The surface that this nanobody covers on its target, a YcfA family protein from Halobacteria, is made up of helices, loops and a little strand, and it mixes nonpolar side chains with polar and charged ones. All structures and binding effects described here come from computation, not from experiment.

Target sequence: MGRRRYSGEDVRKVLVNHGPFYVDRIRGDHYILRWEPPADHDSSSRTVPVPDHDDLSTGTLRAIGEQAGMKDFQAFLDWLDRNS

Starting nanobody sequence: QVQLVESGGGSVQAGGSLRLSCVASGDILAFSVMGWFRQAPGKEREGVAALLIILDDTYYADSVKGRFTVSLDNAKNTVYLQMNSLKPEDTALYYCAAGPTVRHPLLDTREYDYWGQGTQVTVSA

Predicted structure:
């Protein structure tokens, strides 16, 4: 199965609608997404810059997945596909 | 379209262990969160543990921290709840649930679209 194209809008919407992230701010052509776990939770807050581009490179997608805390890259892509 | 089937419940003495399983009939990667809830007679359903499907993160109620562990086996489309050091107050009907969003994994049952039928756990003193 070949790699699907992923826009920044698609990725952002999945992270916000199907993940625990919210849009903290917009900086240039990037949406800065943030997750702040509950105070008694043993996880650090996460910040995920997502470019507002039509066709994100594989390297950009990998960086987004790692910053969001995804287990592995292919699972991240499969998750995007199922929730877009 | 998605069905969740719990198993592994039963009766056990206090201090014992049980492992609950929740098998999904659909692709588990279609969900964002899976959680375990429980309901004792005369009480409201409460969140026990939750696992974010893609994110490397788990949530536990204070009453079960250190005793219960939630885990995922993608190859088997199965979520587990390992329950150790069981107490009589853990007696309840345990439900597996799955949802498309992650906001309040232990608090808001409306985040979960699919629910299993429940499996009974009874812990004797």
């Amino acid at each position: 199965m070949g790699r699907r194209r992923y826009s920044g809008e698609d990725v952002r919407k999945v992270l916000v609608n199907h993940g625990p992230f919210y849009v903290d701010r917009i900086r240039g052509d990037h949406y800065i997404l943030r997750w702040e776990p509950p105070a008694d939770h043993d996880s650090s807050s996460r910040t995920v810059p997502v470019p507002d581009h039509d066709d994100l490179s594989t390297g950009t997608l990998r960086a987004i997945g790692e910053q969001a805390g995804m287990k592995d890259f292919q699972a991240f892509l499969d998750w995007l596909d199922r929730n877009s | 379209q998605v069905q969740l089937v719990e198993s592994g419940g039963g009766s056990v003495q206090a201090g014992g262990s049980l492992r609950l399983s929740c098998v999904a009939s659909g692709d588990i990667l279609a969900f964002s969160v899976m959680g375990w809830f429980r309901q004792a007679p005369g009480k409201e359903r409460e969140g026990v543990a939750a696992l974010l499907i893609i994110l490397d993160d788990t949530y536990y109620a204070d009453s079960v921290k250190g005793r219960f562990t939630v885990s995922l086996d993608n190859a088997k489309n199965t979520v587990y709840l390992q329950m150790n050091s069981l107490k009589p107050e853990d007696t309840a009907l345990y439900y597996c649930a799955a949802g498309p969003t992650v906001r309040h994994p232990l608090l808001d049952t409306r985040e979960y679209d699919y629910w299993g039928q429940g499996t009974q756990v009874t812990v004797s003193a």

Residues are numbered sequentially along each chain, not by an antibody scheme. Each mutant is built on and compared with the parent sequence, meaning the best design so far.

L55D places a carboxylate in the binder's CDR2, where Leu55 rests against target Pro20, Gly69 and Met70. Scoring the swap predicts poorer binding to the target. The mutant has no reliable pose, but the cost of burying a charge against a largely nonpolar patch is a plausible cause.

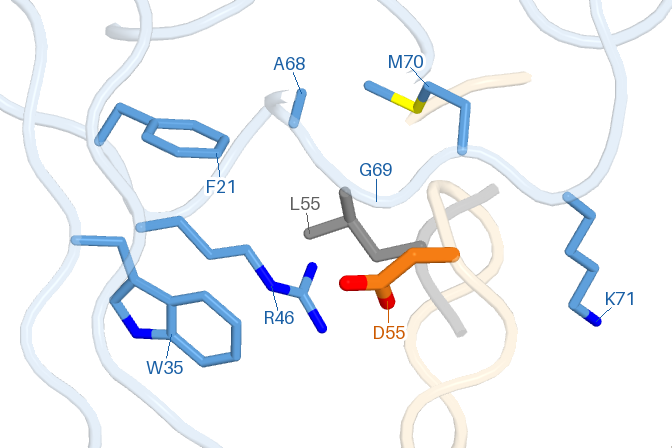
L55D is overlaid on the parent pose near target Phe21, Gly69 and Met70, with the old side chain gray, the new one orange and target residues blue. In every panel, a dashed line is a polar contact in that particular model; only those that persist from model to model count as bonds in the text.

L55N offers the same target patch, Pro20, Gly69 and Met70, a neutral amide in place of leucine. This swap is predicted to render the binder less potent. Its placement is again uncertain, but since asparagine is uncharged, polarity itself appears to be unwelcome here.

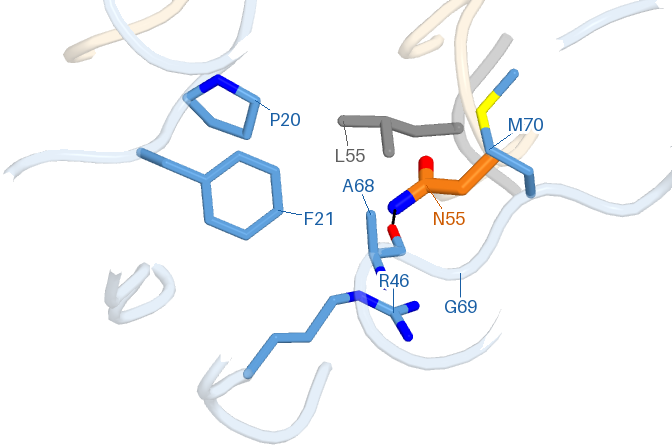
L55N is shown with target Pro20, Phe21, Gly69 and Met70.

L55V trades the leucine lying against target Pro20, Gly69 and Met70 for a shorter, branched hydrocarbon. Under this swap, the modelled interface becomes neither stronger nor weaker, and Leu55 stays. Val55 still meets target Pro20 and exchanges the other partners for Phe21 and Trp35, so one set of nonpolar contacts seems to stand in for another.

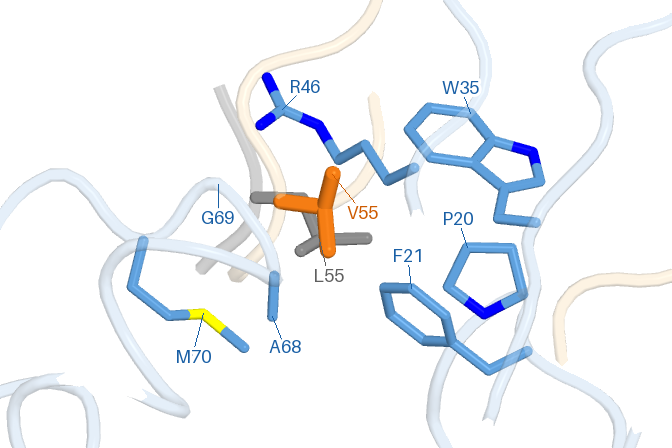
L55V is shown with target Pro20, Phe21, Trp35 and Met70.

L55F brings an aromatic ring to the site where leucine meets target Pro20, Gly69 and Met70. The calculation suggests better binding, and the mutant becomes the parent sequence. Phe55 lies among target Leu15, Gly19, Pro20, Phe21, Ala68, Met70 and Trp79, probably filling a hydrophobic pocket that leucine and valine occupy only in part. Elsewhere, the backbone of binder Leu29 gains a hydrogen bond to target Asn83, while binder Asp57 loses one to target His41.

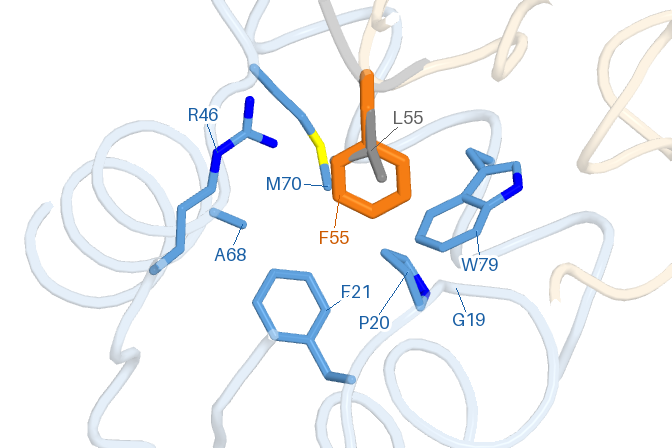
L55F is shown with target Pro20, Phe21, Ala68, Met70 and Trp79.

S32Y enlarges a CDR1 serine that sits against target His18 and hydrogen-bonds to its backbone. The swap is expected to make the binder less potent. No dependable pose emerges, though a phenol ring may simply be too bulky for a place where a small hydroxyl approaches the target's main chain.

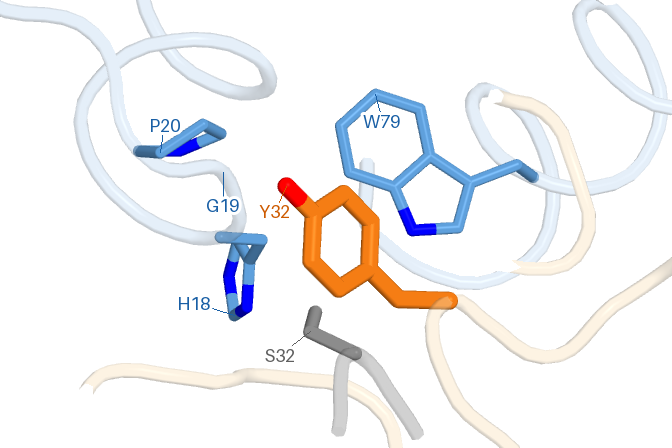
S32Y is shown with target His18, Gly19, Pro20 and Trp79.

D27Q removes the charge from CDR1 Asp27, which lies against target Arg82 and forms a salt bridge with it. Under D27Q, the interface is predicted to weaken. The new contacts cannot be assigned with confidence, but glutamine cannot form an ion pair, which is the likely cost.

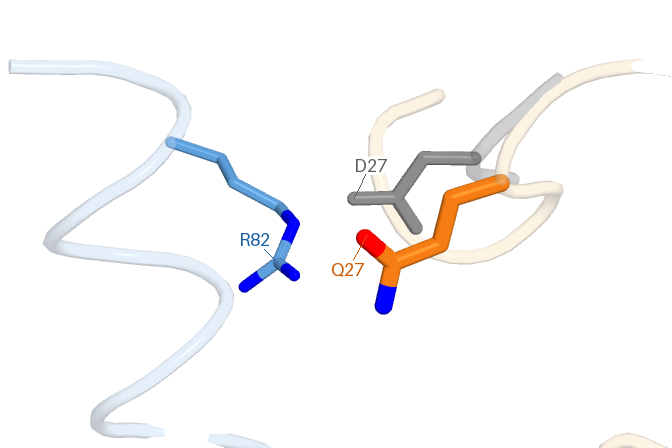
D27Q is overlaid on the parent pose beside target Arg82.

L29E puts an acid in CDR1 at Leu29, whose backbone hydrogen-bonds to target Asn83. Scoring points to poorer predicted binding. The mutant's pose is unresolved, and because the old bond did not involve the side chain, the contacts leave this result unexplained.

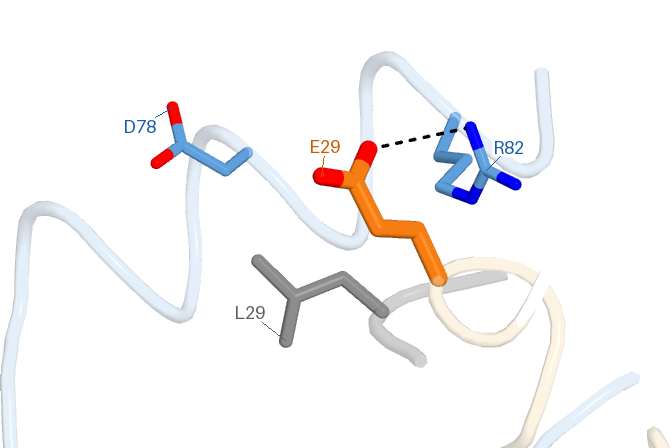
L29E is shown with target Asp78 and Arg82.

I54Y replaces the CDR2 isoleucine that nestles against target Met70, Ala75, Phe76 and Trp79. The swap renders the binder far more potent in the prediction and joins L55F in the parent sequence. Tyr54 lies along target Ala75, Asp78 and Trp79 and shares a main-chain hydrogen bond with target Lys71. A broad ring with a polar tip plausibly suits this partly aromatic, partly charged helical face.

The changes extend to other positions. Binder Ser32 moves its hydrogen bond from target His18 to Trp79, the backbone of binder Ile53 bonds to target Lys71, and binder Asp57 recovers its bond to target His41. Binder Asp27 no longer packs closely with target Arg82, and binder Leu29 releases target Asn83. Some of the gain may therefore come from the loops resettling.

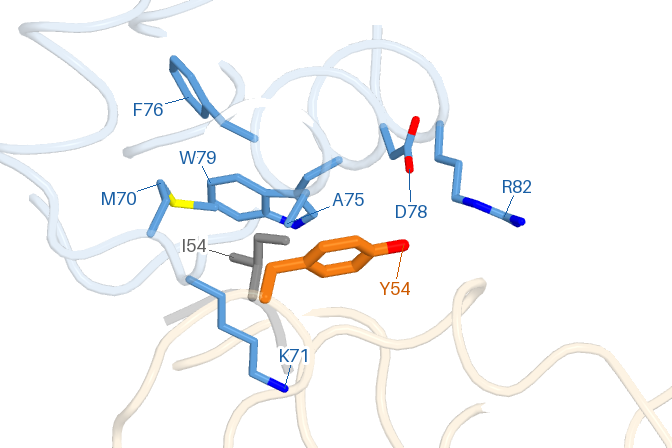
I54Y is shown with target Lys71, Ala75, Asp78 and Trp79.

I53E introduces a charge at the neighbouring CDR2 residue, Ile53, whose backbone hydrogen-bonds to target Lys71. Under this swap, the computed interface becomes weaker. Glu53 keeps that bond but gains no salt bridge to the lysine. Binder Asp27 loses its salt bridge to target Arg82, and binder Asp57 and Pro100 lose hydrogen bonds to target His41 and His18, respectively, suggesting that isoleucine helps to seat the binder as a whole.

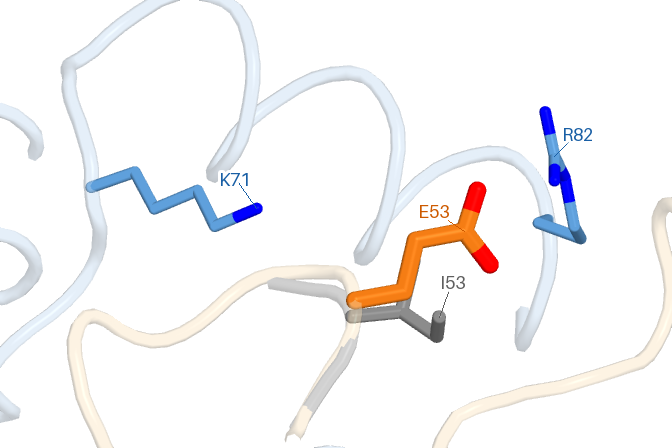
I53E is shown with target Lys71 and Arg82.

Y59T shrinks a CDR2 tyrosine that leans on target Pro38 and His41. The calculation indicates poorer binding. Thr59 stays against target His41 and hydrogen-bonds to it, and binder Lys65 gains a salt bridge with target Asp42, but the contact with target Pro38 is gone. The added polar interactions apparently do not make up for the large ring.

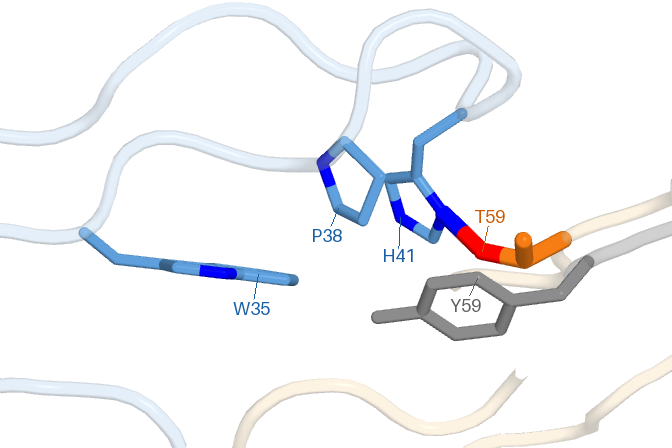
Y59T is shown with target Trp35, Pro38 and His41.

T101S removes a methyl group from CDR3 Thr101, which rests on target His18. The swap is predicted to make the binder more potent and is carried forward with I54Y+L55F. Ser101 gives up that packing and instead hydrogen-bonds to the backbone of target Asn17. Without the methyl branch, the hydroxyl may be freer to turn toward the target's main chain.

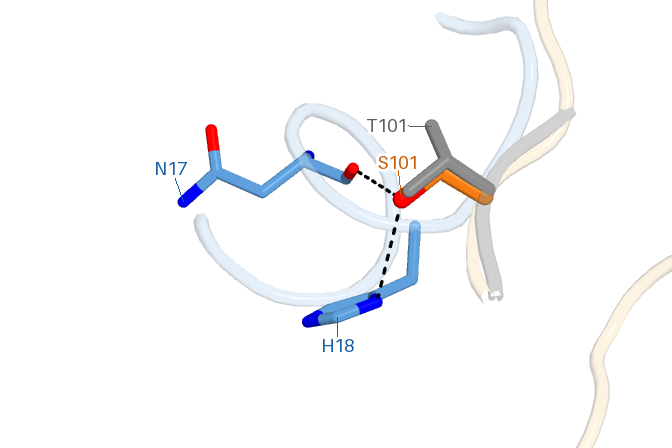
T101S is shown with target Asn17 and His18.

V102I lengthens CDR3 Val102, which covers target Gly19 and Pro20 and makes a main-chain hydrogen bond with target His18. With this swap, the interface is expected to weaken. Ile102 covers the same residues but loses the bond, and binder Ser32, Pro100 and Ser101 lose their hydrogen bonds too. New contacts in CDR2 do not compensate. The extra carbon probably pushes CDR3 away from the target backbone.

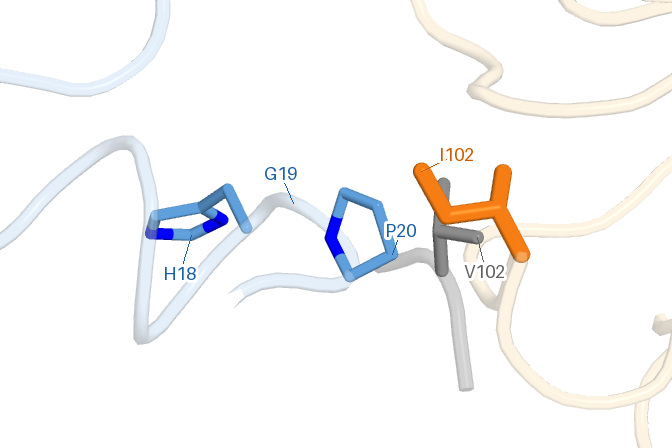
V102I is shown with target His18, Gly19 and Pro20.

L29E is now made in a parent sequence carrying I54Y+L55F+T101S, where Leu29 only grazes target Arg82. Scoring predicts much poorer binding. Glu29 likewise just brushes the arginine, with no salt bridge. Binder Pro100 and Ser101 lose hydrogen bonds to target His18 and Asn17, while binder Asp56 and Tyr59 gain contacts with target Gly69 and Trp35. The local contacts do not explain so large an effect, which may arise through the shape of CDR1.

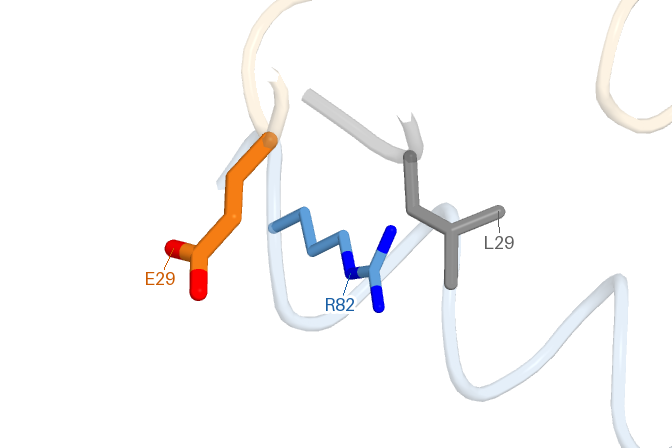
L29E is shown beside target Arg82, with the parent binder overlaid on the mutant's pose.

L52I moves the branch point of CDR2 Leu52, which makes only glancing contact with target Trp35 and Lys71. In the model, the swap leaves the binder far less potent. Ile52 has no lasting contact with the target. Binder Pro100 and Val102 lose their backbone hydrogen bonds to target His18, and binder Ser32 switches from target Trp79 back to His18. Branching beside the main chain may disturb how the binder's loops fit together.

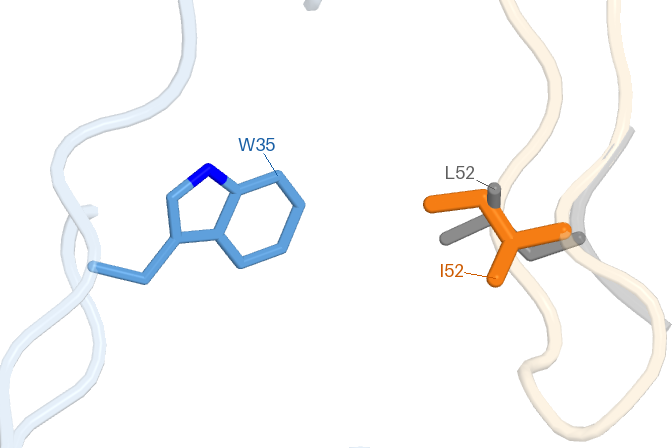
L52I is shown with target Trp35.

Y59H substitutes a smaller, more polar ring for Tyr59, which in the current parent sequence rests on target His41. Under Y59H, the predicted interface becomes much weaker. His59 keeps that contact, and binder Asp56 gains a main-chain bond to target Gly69, but binder Ser32, Pro100 and Ser101 all lose hydrogen bonds. Together with Y59T, this suggests that the full tyrosine side chain matters, although its direct contact does not show why.

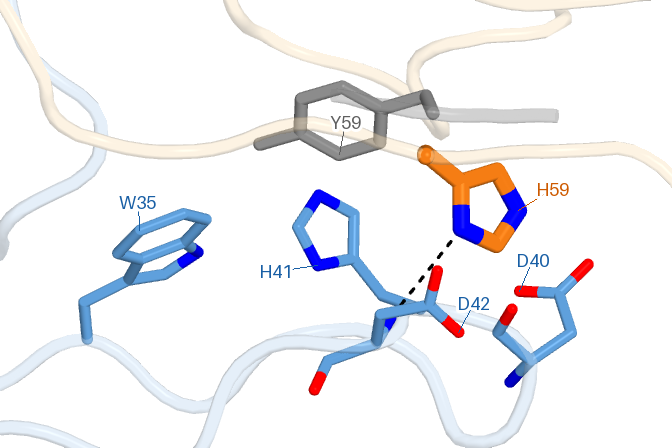
Y59H is shown with target Trp35, Asp40, His41 and Asp42.

D56G removes the side chain of CDR2 Asp56, which lies against target Lys71. The calculation suggests much poorer binding. Gly56 makes no persistent contact, binder Ile53 and Tyr54 lose their backbone hydrogen bonds to target Lys71, and binder Val102 loses its bond to target His18. The aspartate may hold the lysine in place, and glycine may also make the loop too flexible.

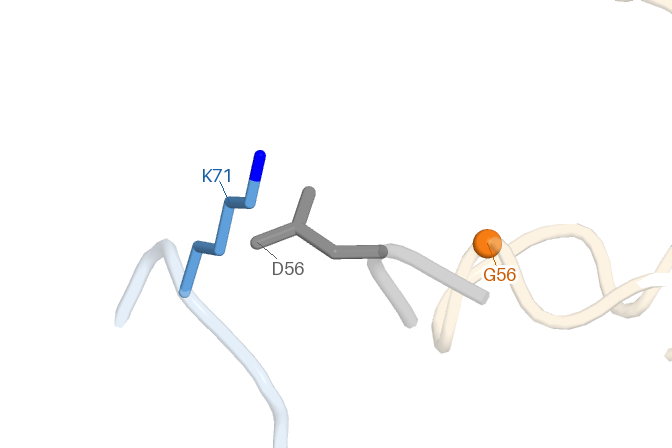
D56G is shown with target Lys71.

The best design overall is I54Y+L55F+T101S, which has a confidently modelled interface and is predicted to bind far better than the starting nanobody.

Final nanobody sequence: QVQLVESGGGSVQAGGSLRLSCVASGDILAFSVMGWFRQAPGKEREGVAALLIYFDDTYYADSVKGRFTVSLDNAKNTVYLQMNSLKPEDTALYYCAAGPSVRHPLLDTREYDYWGQGTQVTVSA

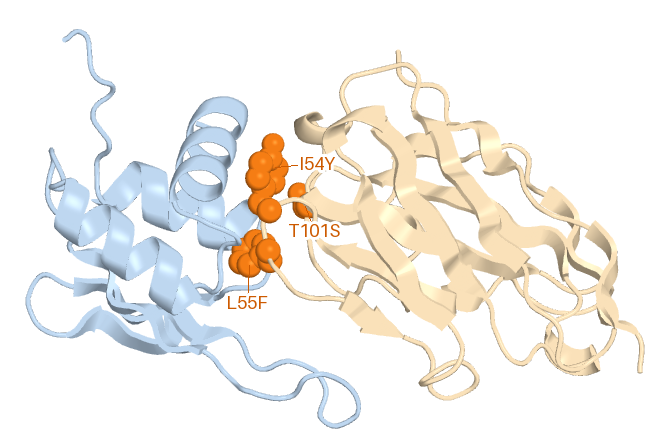
The whole final complex is shown with the target pale blue, the binder pale orange and the side chains of I54Y+L55F+T101S as orange spheres.

For this target, the predictions favor a binder with adjacent aromatic residues in CDR2. Binder position 55 is best served by a large nonpolar ring that fills the pocket around target Pro20, Phe21, Ala68, Met70 and Trp79, and poorly served by small polar groups. Position 54 favors tyrosine, which in the final model lies on target Ala75 and Trp79 and hydrogen-bonds to target Arg82. Around the target segment from Asn17 to Pro20, compact side chains are preferred: binder Ser101 and Val102 let CDR3 hydrogen-bond to the target backbone, while nearby binder Ser32 bonds to target Trp79.

Around this core, the predictions favor keeping binder Asp27 opposite target Arg82, binder Asp56 against target Lys71, and binder Tyr59 on target His41. They disfavor added bulk at binder positions 32 and 102, glycine at 56, and glutamate at 29 or 53, even with a basic target residue close by. Binder Leu29 and Leu52 are best retained despite their slight contact with the target, since the swaps tried there carry large predicted costs.